# Substitutions in a nanobody against S-adenosylmethionine tRNA ribosyltransferase

The target is a bacterial S-adenosylmethionine tRNA ribosyltransferase.

Target sequence: MSDGPDAETIVAAVRALLDAREPGRTVCPSEVARRLAGGNDGDWRALMPAVRRVAAERARAGELVVTQRGRAVDALRARGPIRIGYAD

Starting nanobody, numbered sequentially: QVQLAETGGGLVQPGGARTLSCAASESSSSFIIQGWYRQAPGKPRELVAEIFRNGVTFYGDSLKGRFTISRDNAANTVNLQMNNLAPEDTALYYCNAVYSSGGRYRHYWGQGTQVTVSS

In silico complex, binder last:
Amino acid sequence: MSDGPDAETIVAAVRALLDAREPGRTVCPSEVARRLAGGNDGDWRALMPAVRRVAAERARAGELVVTQRGRAVDALRARGPIRIGYAD
Amino acid sequence: QVQLAETGGGLVQPGGARTLSCAASESSSSFIIQGWYRQAPGKPRELVAEIFRNGVTFYGDSLKGRFTISRDNAANTVNLQMNNLAPEDTALYYCNAVYSSGGRYRHYWGQGTQVTVSS
């Protein structure tokens, strides 16, 4: 069994962060990871690959969008900071 | 249909403590996230605390250490222990639960319980 949160839990955390913001706003993967790790003191860096993977999967499904410098990118291939938002 | 019922609100003195409880009509293990939000007059609703299905907890800014969320699976409740209460903690406190079925995410909210901190 995986020690980390499942995809369903990761999506729920993304949605909770986005819903707390004005429509059209985005969040970064580290914000999601920190929430899932229980704050800055948790091992949130270990969750970053899973957050990126789930974001990419949901972007391919049309539910989320991953952007870099305002353009849609693949979260698994992009280098540098990315943003996660609701599709459209 | 999930129903959430908050109890434990009321008037409390500054420096005091209070425990809020949220009873759910379904088992706590059915939810991805359970938590507490609050809304003070003229302010947006804000996260107080949440607990994920895997047991990890998260707290709103500057509330960690004063507030503790816990889940009692036998009682089917989610509890919020609030310590060292101050006037800025005066708010309507809402229980929240997130359920997912078939890829759809549903939020359920209680009606809220008022906590008022005044001397």
């Amino acid at each position: 069994m995986s020690d980390g949160p499942d995809a369903e839990t990761i999506v729920a955390a993304v949605r909770a962060l986005l819903d707390a913001r004005e429509p059209g706003r985005t969040v970064c993967p580290s914000e999601v990871a920190r929430r899932l790790a229980g704050g800055n003191d948790g091992d949130w860096r270990a969750l970053m690959p899973a957050v990126r993977r789930v974001a990419a999967e949901r972007a391919r499904a049309g539910e989320l969008v991953v952007t870099q410098r305002g353009r849609a990118v693949d979260a698994l291939r992009a280098r540098g900071p990315i943003r996660i938002g609701y599709a459209d | 249909q999930v129903q959430l019922a908050e109890t434990g609100g009321g008037l409390v003195q500054p420096g005091g403590a209070r425990t809020l409880s949220c009873a759910a009509s379904e088992s706590s293990s059915s939810f991805i996230i359970q938590g507490w939000y609050r809304q003070a007059p003229g302010k947006p609703r804000e996260l107080v605390a949440e607990i994920f299905r895997n047991g990890v907890t998260f707290y709103g800014d500057s509330l960690k250490g004063r507030f503790t969320i816990s889940r009692d699976n036998a009682a089917n409740t989610v509890n919020l222990q609030m310590n060292n209460l101050a006037p800025e903690d005066t708010a309507l406190y809402y229980c929240n639960a997130v359920y997912s079925s078939g890829g759809r995410y549903r939020h359920y909210w209680g009606q809220g319980t008022q906590v008022t901190v005044s001397s």

All structures and binding outcomes here are computational predictions, not measurements.

## Phe52Thr+Thr57Val+Tyr105Asn

Phe52Thr+Thr57Val+Tyr105Asn greatly underperforms the starting nanobody, the initial reference, in silico. In that reference, binder Phe52 rests against target Thr9, Ala13, Arg35 and Leu36, while binder Thr57 grazes target Gly38. Binder Tyr105 covers target Glu8, Val11, Ala12 and Arg15 and hydrogen-bonds to the Glu8 backbone. The variant cannot be placed reliably, perhaps because small polar groups replace both rings.

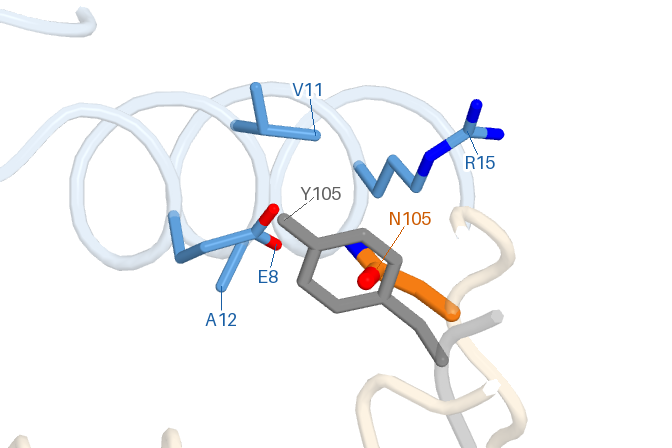
Tyr105Asn is shown with the old side chain gray, the new one orange, and target Glu8, Val11, Ala12 and Arg15 blue. Here and below, any dashes link polar atoms that lie close in one sampled model; only those that persist from model to model count as bonds in the text.

## Ile32His+Ile33Phe+Tyr105Ile

By the model, Ile32His+Ile33Phe+Tyr105Ile is much less likely to bind. Both original CDR1 isoleucines meet target Ala12, and binder Ile32 also reaches target Glu8 and Thr9. No dependable pose emerges. Rings may crowd this helical surface, but their effect cannot be separated from the loss of binder Tyr105.

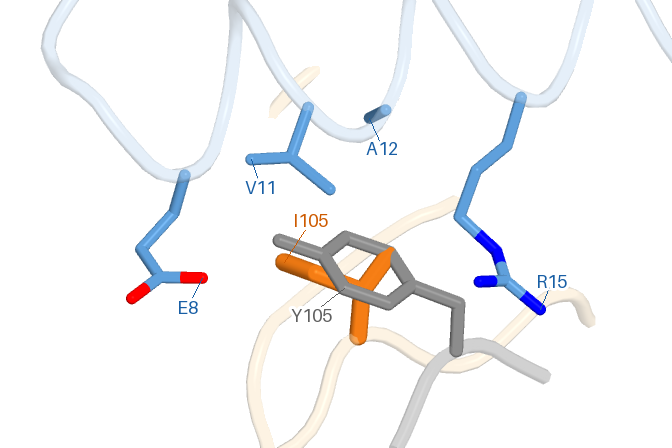
Tyr105Ile is shown beside target Glu8, Val11, Ala12 and Arg15.

## Phe52Met+Asn54Lys+Val56Ile

Phe52Met+Asn54Lys+Val56Ile is expected to reduce affinity sharply. In the reference CDR2, alongside Phe52, Asn54 brushes target Pro5 and Val56 lies against target Ala37. Methionine and isoleucine preserve hydrophobicity but alter shape, and lysine adds charge. With the variant's placement uncertain, the cause is unresolved.

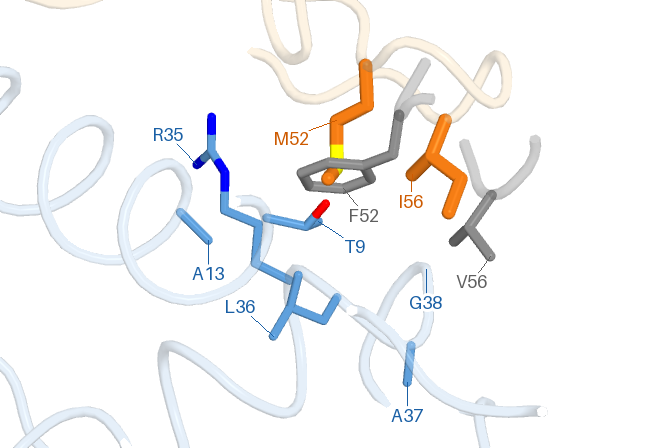
Phe52Met and Val56Ile appear with target Thr9, Ala13, Arg35, Leu36, Ala37 and Gly38.

## Phe52Glu+Arg53Gly+Tyr105Asp

In silico, Phe52Glu+Arg53Gly+Tyr105Asp underperforms by a wide margin. It removes the salt bridges from binder Arg53 to target Asp6 and Glu8, and turns both aromatic residues into acids. Lost packing and repulsion from this acidic patch could explain why no credible complex is found.

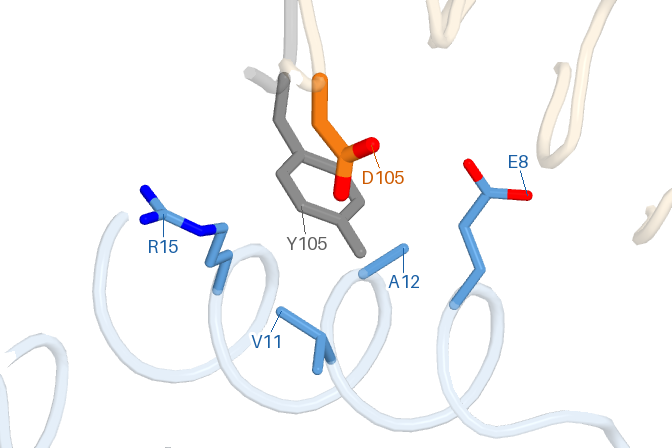
Tyr105Asp is overlaid on the reference pose, with target Glu8, Val11, Ala12 and Arg15.

## Ser30Asn+Arg106Tyr+His107Gln

Ser30Asn+Arg106Tyr+His107Gln outperforms the reference in silico, and all three substitutions carry forward in the new reference. Binder positions 30 and 106 make no persistent target contact before or after, and position 107 only skims target Asp19 in either form. Binder Ser100 loses its packing against target Glu8 but keeps its hydrogen bond. These contacts do not explain the gain.

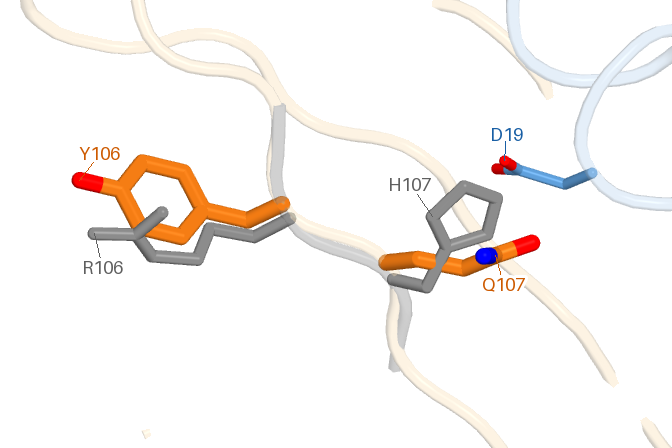
His107Gln and Arg106Tyr are shown with target Asp19.

## Glu50Gly+Arg53Leu+Val56Trp

Glu50Gly+Arg53Leu+Val56Trp is far less likely to bind, by the model. Binder Glu50 ordinarily forms a salt bridge with target Arg35, so the variant removes that pairing along with those of binder Arg53. It also puts a bulky indole where valine meets target Ala37. Any of these changes could account for the lack of a reliable pose.

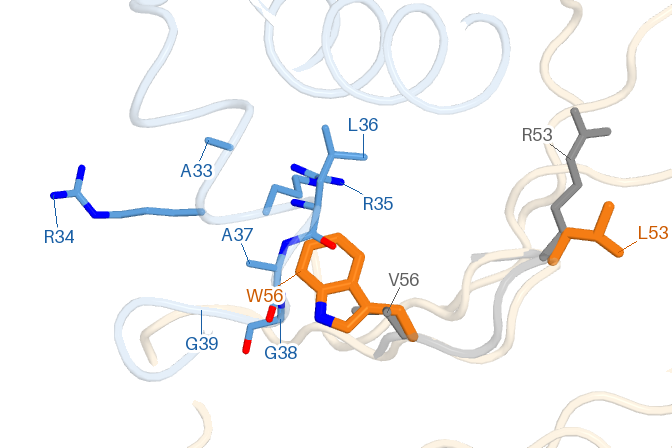
Val56Trp and Arg53Leu are overlaid on the reference pose, beside target Ala33 through Gly39.

## Ile32Tyr

Ile32Tyr alone is expected to reduce affinity greatly. The isoleucine fits against target Glu8, Thr9 and Ala12, whereas the tyrosine variant has no well-defined placement. Together with the earlier histidine-containing variant, this suggests little room for a ring here.

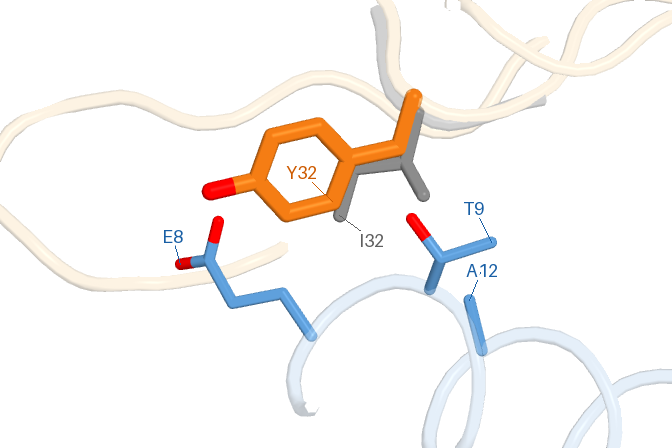
Ile32Tyr is superimposed on the reference pose, with target Glu8, Thr9 and Ala12.

## Phe58Asp

Phe58Asp strongly underperforms in silico. The reference ring lies across target Arg35, Gly38 and Gly39, and with aspartate the model settles on no trustworthy complex. Glycines leave the backbone exposed for a flat ring to cover, and a short acid apparently cannot substitute, even near an arginine.

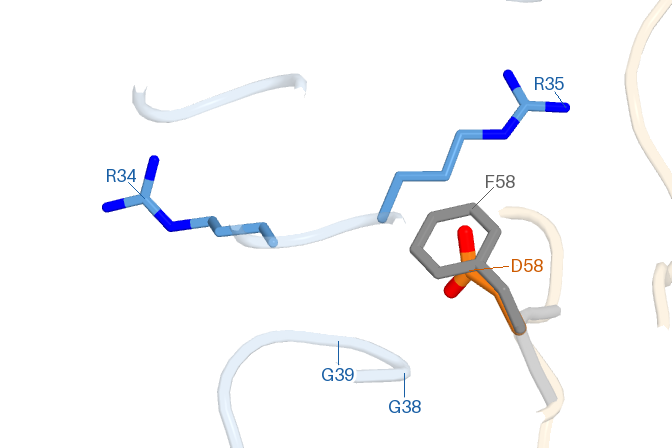
Phe58Asp is shown with target Arg34, Arg35, Gly38 and Gly39.

## Ser100Lys

With Ser100Lys, the nanobody is much less likely to bind, by the model. The serine hydrogen-bonds to target Glu8. Lysine could in principle pair with that acid, but no convincing pose results, so its length or charge may be hard to accommodate here.

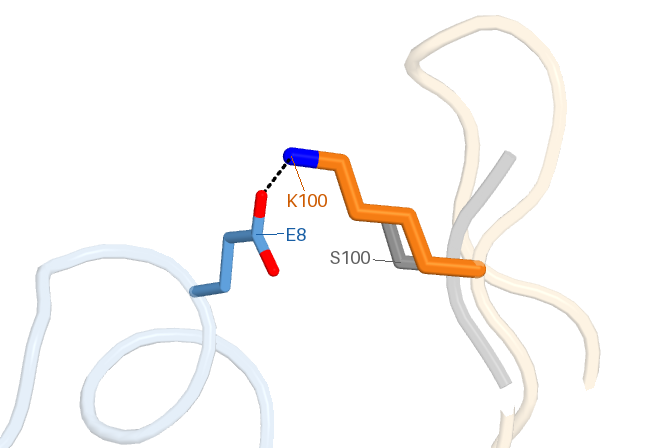
Ser100Lys is shown beside target Glu8.

## Ile33Asp

A large reduction in affinity is expected from Ile33Asp. The isoleucine's packing against target Ala12 dwindles to a marginal contact, and binder Tyr105 also loses its packing there. The alanine methyl group probably needs nonpolar neighbors, and it offers nothing to offset the cost of burying a carboxylate.

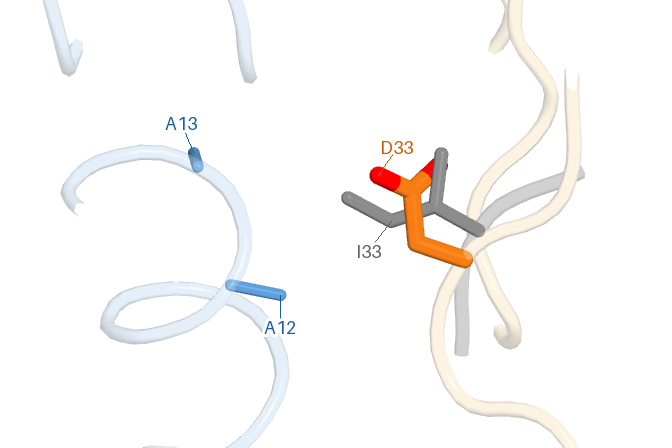
Ile33Asp appears with target Ala12 and Ala13.

## Val98Tyr

Val98Tyr is expected to enhance affinity and joins the reference. Where valine only grazes target Ala12, tyrosine lies against target Arg15 and Ala16 and hydrogen-bonds to target Asp19. Binder Glu50 and Ser100 gain packing against target Arg35 and Glu8, respectively. Binder Val56 loses its packing against target Ala37, and binder Tyr105 its backbone hydrogen bond. The longer reach along the target helix seems to outweigh these losses.

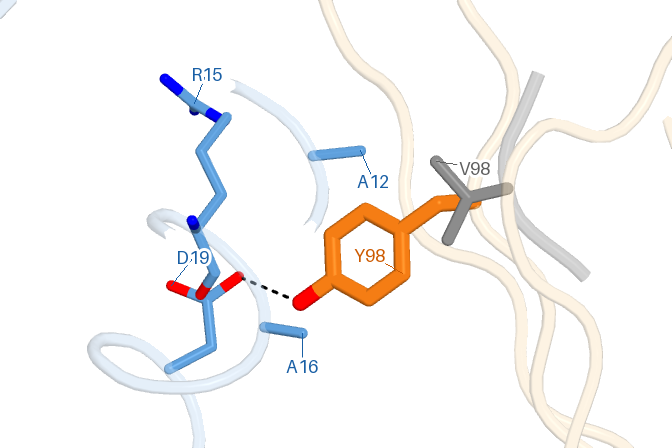
Val98Tyr is shown with target Ala12, Arg15, Ala16 and Asp19.

## Glu50Gln+Phe58Tyr+Tyr98Phe

Glu50Gln+Phe58Tyr+Tyr98Phe underperforms the updated reference heavily in silico. Both rings keep their packing partners, but binder Phe98 lacks the hydroxyl that bonds to target Asp19. At target Arg35, binder Gln50 offers a hydrogen bond in place of a salt bridge, and the hydrogen bond from binder framework Tyr37 disappears. Binder Tyr105 and Gln107 gain hydrogen bonds to the target's Glu8 backbone and Asp19, respectively. The lost polar contacts plausibly matter more, although no substitution is tested alone.

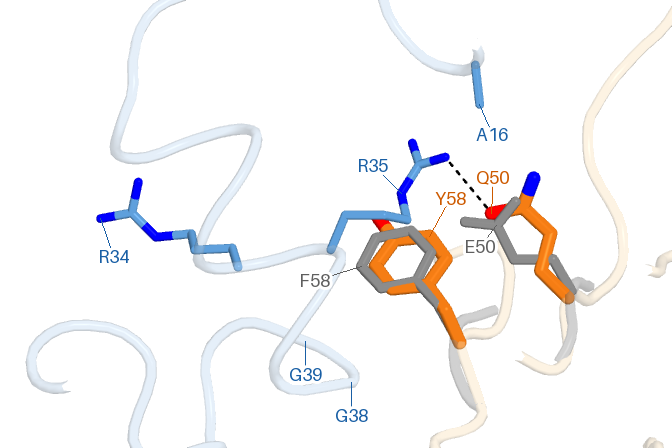
Phe58Tyr and Glu50Gln appear with target Ala16, Arg34, Arg35, Gly38 and Gly39.

## Ser100His

Ser100His is about as likely to bind as the reference, by the model, and serine is retained. Histidine preserves both the hydrogen bond and the packing with target Glu8, while binder Tyr105 regains its bond to that residue's backbone. Size alone therefore seems unlikely to explain the lysine result, though that comparison uses an earlier reference.

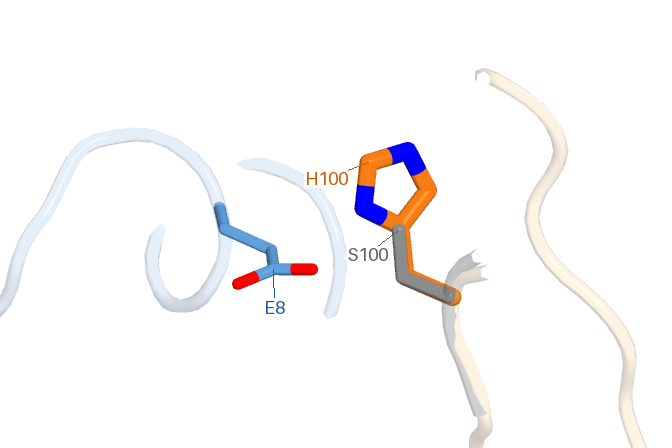
Ser100His is shown beside target Glu8.

## Tyr105Arg

Tyr105Arg is expected to reduce affinity severely. The nanobody adopts a different pose, giving up the tyrosine's coverage of target Glu8, Val11 and Ala12. The arginine forms a salt bridge with target Asp19, hydrogen-bonds to target Tyr86, and lies against both that residue and target Arg15. Lost aromatic packing and the nearby positive charge of Arg15 may outweigh the new contacts.

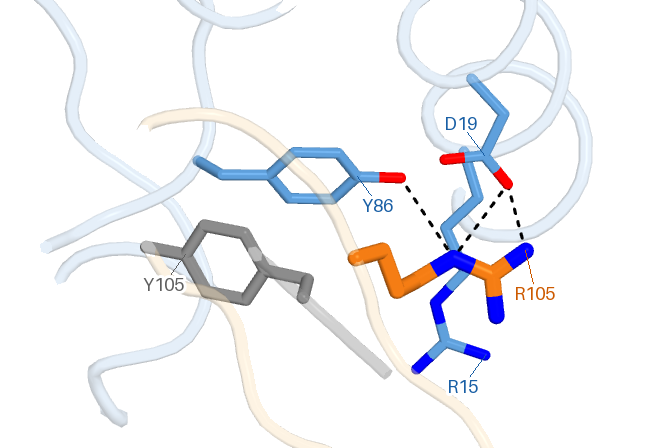
Tyr105Arg is shown with target Arg15, Asp19 and Tyr86, with the reference binder laid onto the new pose.

## Phe52Leu+Arg53Thr+Tyr105Asn

The model rates Phe52Leu+Arg53Thr+Tyr105Asn far less likely to bind. Leucine keeps binder position 52 nonpolar, but both rings are gone, as is the charge that pairs with target Asp6 and Glu8. The pose is indeterminate, and the individual effects cannot be separated.

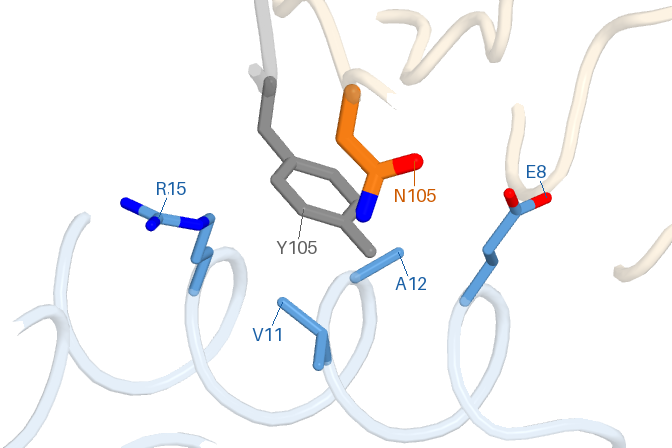
Tyr105Asn appears beside target Glu8, Val11, Ala12 and Arg15.

## Phe52Gly

Phe52Gly underperforms the reference in silico. Glycine makes no lasting contact where the ring spans target Thr9, Ala13, Arg35 and Leu36, suggesting that this packing contributes. The drop is smaller than for the combined variants that alter this position, so their large losses need not stem from the missing ring alone.

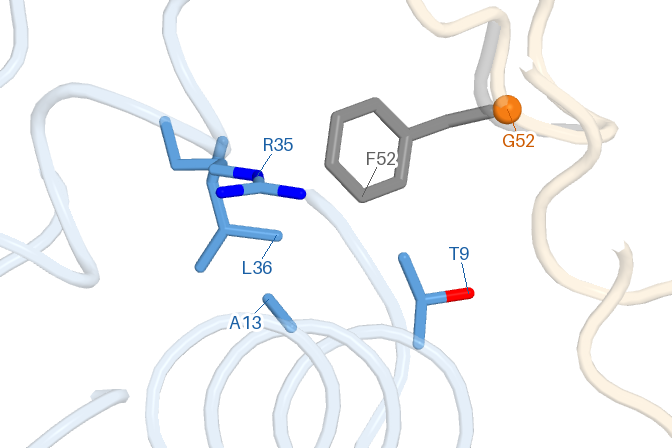
Phe52Gly is shown with target Thr9, Ala13, Arg35 and Leu36.

## Ser30Asn+Val98Tyr+Arg106Tyr+His107Gln

The best design overall carries Ser30Asn+Val98Tyr+Arg106Tyr+His107Gln. It far outperforms the starting nanobody in silico, and its interface is predicted with confidence.

Final sequence: QVQLAETGGGLVQPGGARTLSCAASESSSNFIIQGWYRQAPGKPRELVAEIFRNGVTFYGDSLKGRFTISRDNAANTVNLQMNNLAPEDTALYYCNAYYSSGGRYYQYWGQGTQVTVSS

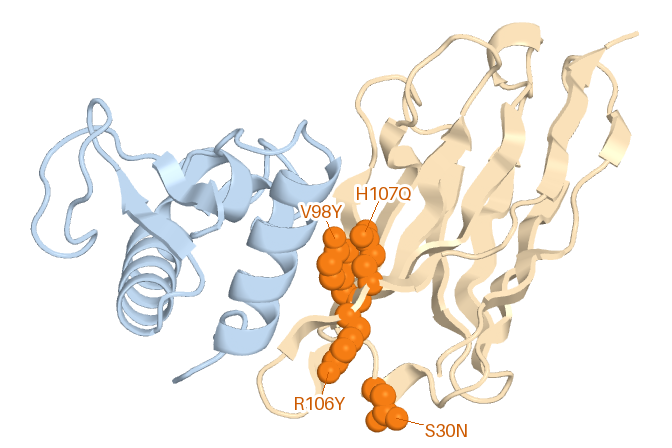
The whole complex is shown with the target pale blue, the binder pale orange, and side chains that differ from the start as orange spheres.

The predictions favor a binder that covers the target's helical face from Glu8 to Asp19 and the neighboring patch around Arg35. Nonpolar packing comes from binder Ile32 and Ile33 at target Ala12, and from aromatic rings at binder positions 52, 58 and 105. Tyrosine is favored at binder position 98, where its ring extends the coverage and its hydroxyl reaches target Asp19.

Around this core, the favored design pairs binder Arg53 with target Asp6 and Glu8, and binder Glu50 and Tyr37 with target Arg35. Support for the two charged binder residues comes only from their contacts and from combined substitutions. Binder position 100 accepts serine or histidine as a hydrogen-bond partner for target Glu8.

On the binder, the predictions argue against a bulky ring at 32, acids at 33 or 58, removal of the side chain at 52, lysine at 100 and arginine at 105. In particular, they disfavor trading an existing packing contact or hydrogen bond for a new charge, even when the target has an opposite charge nearby.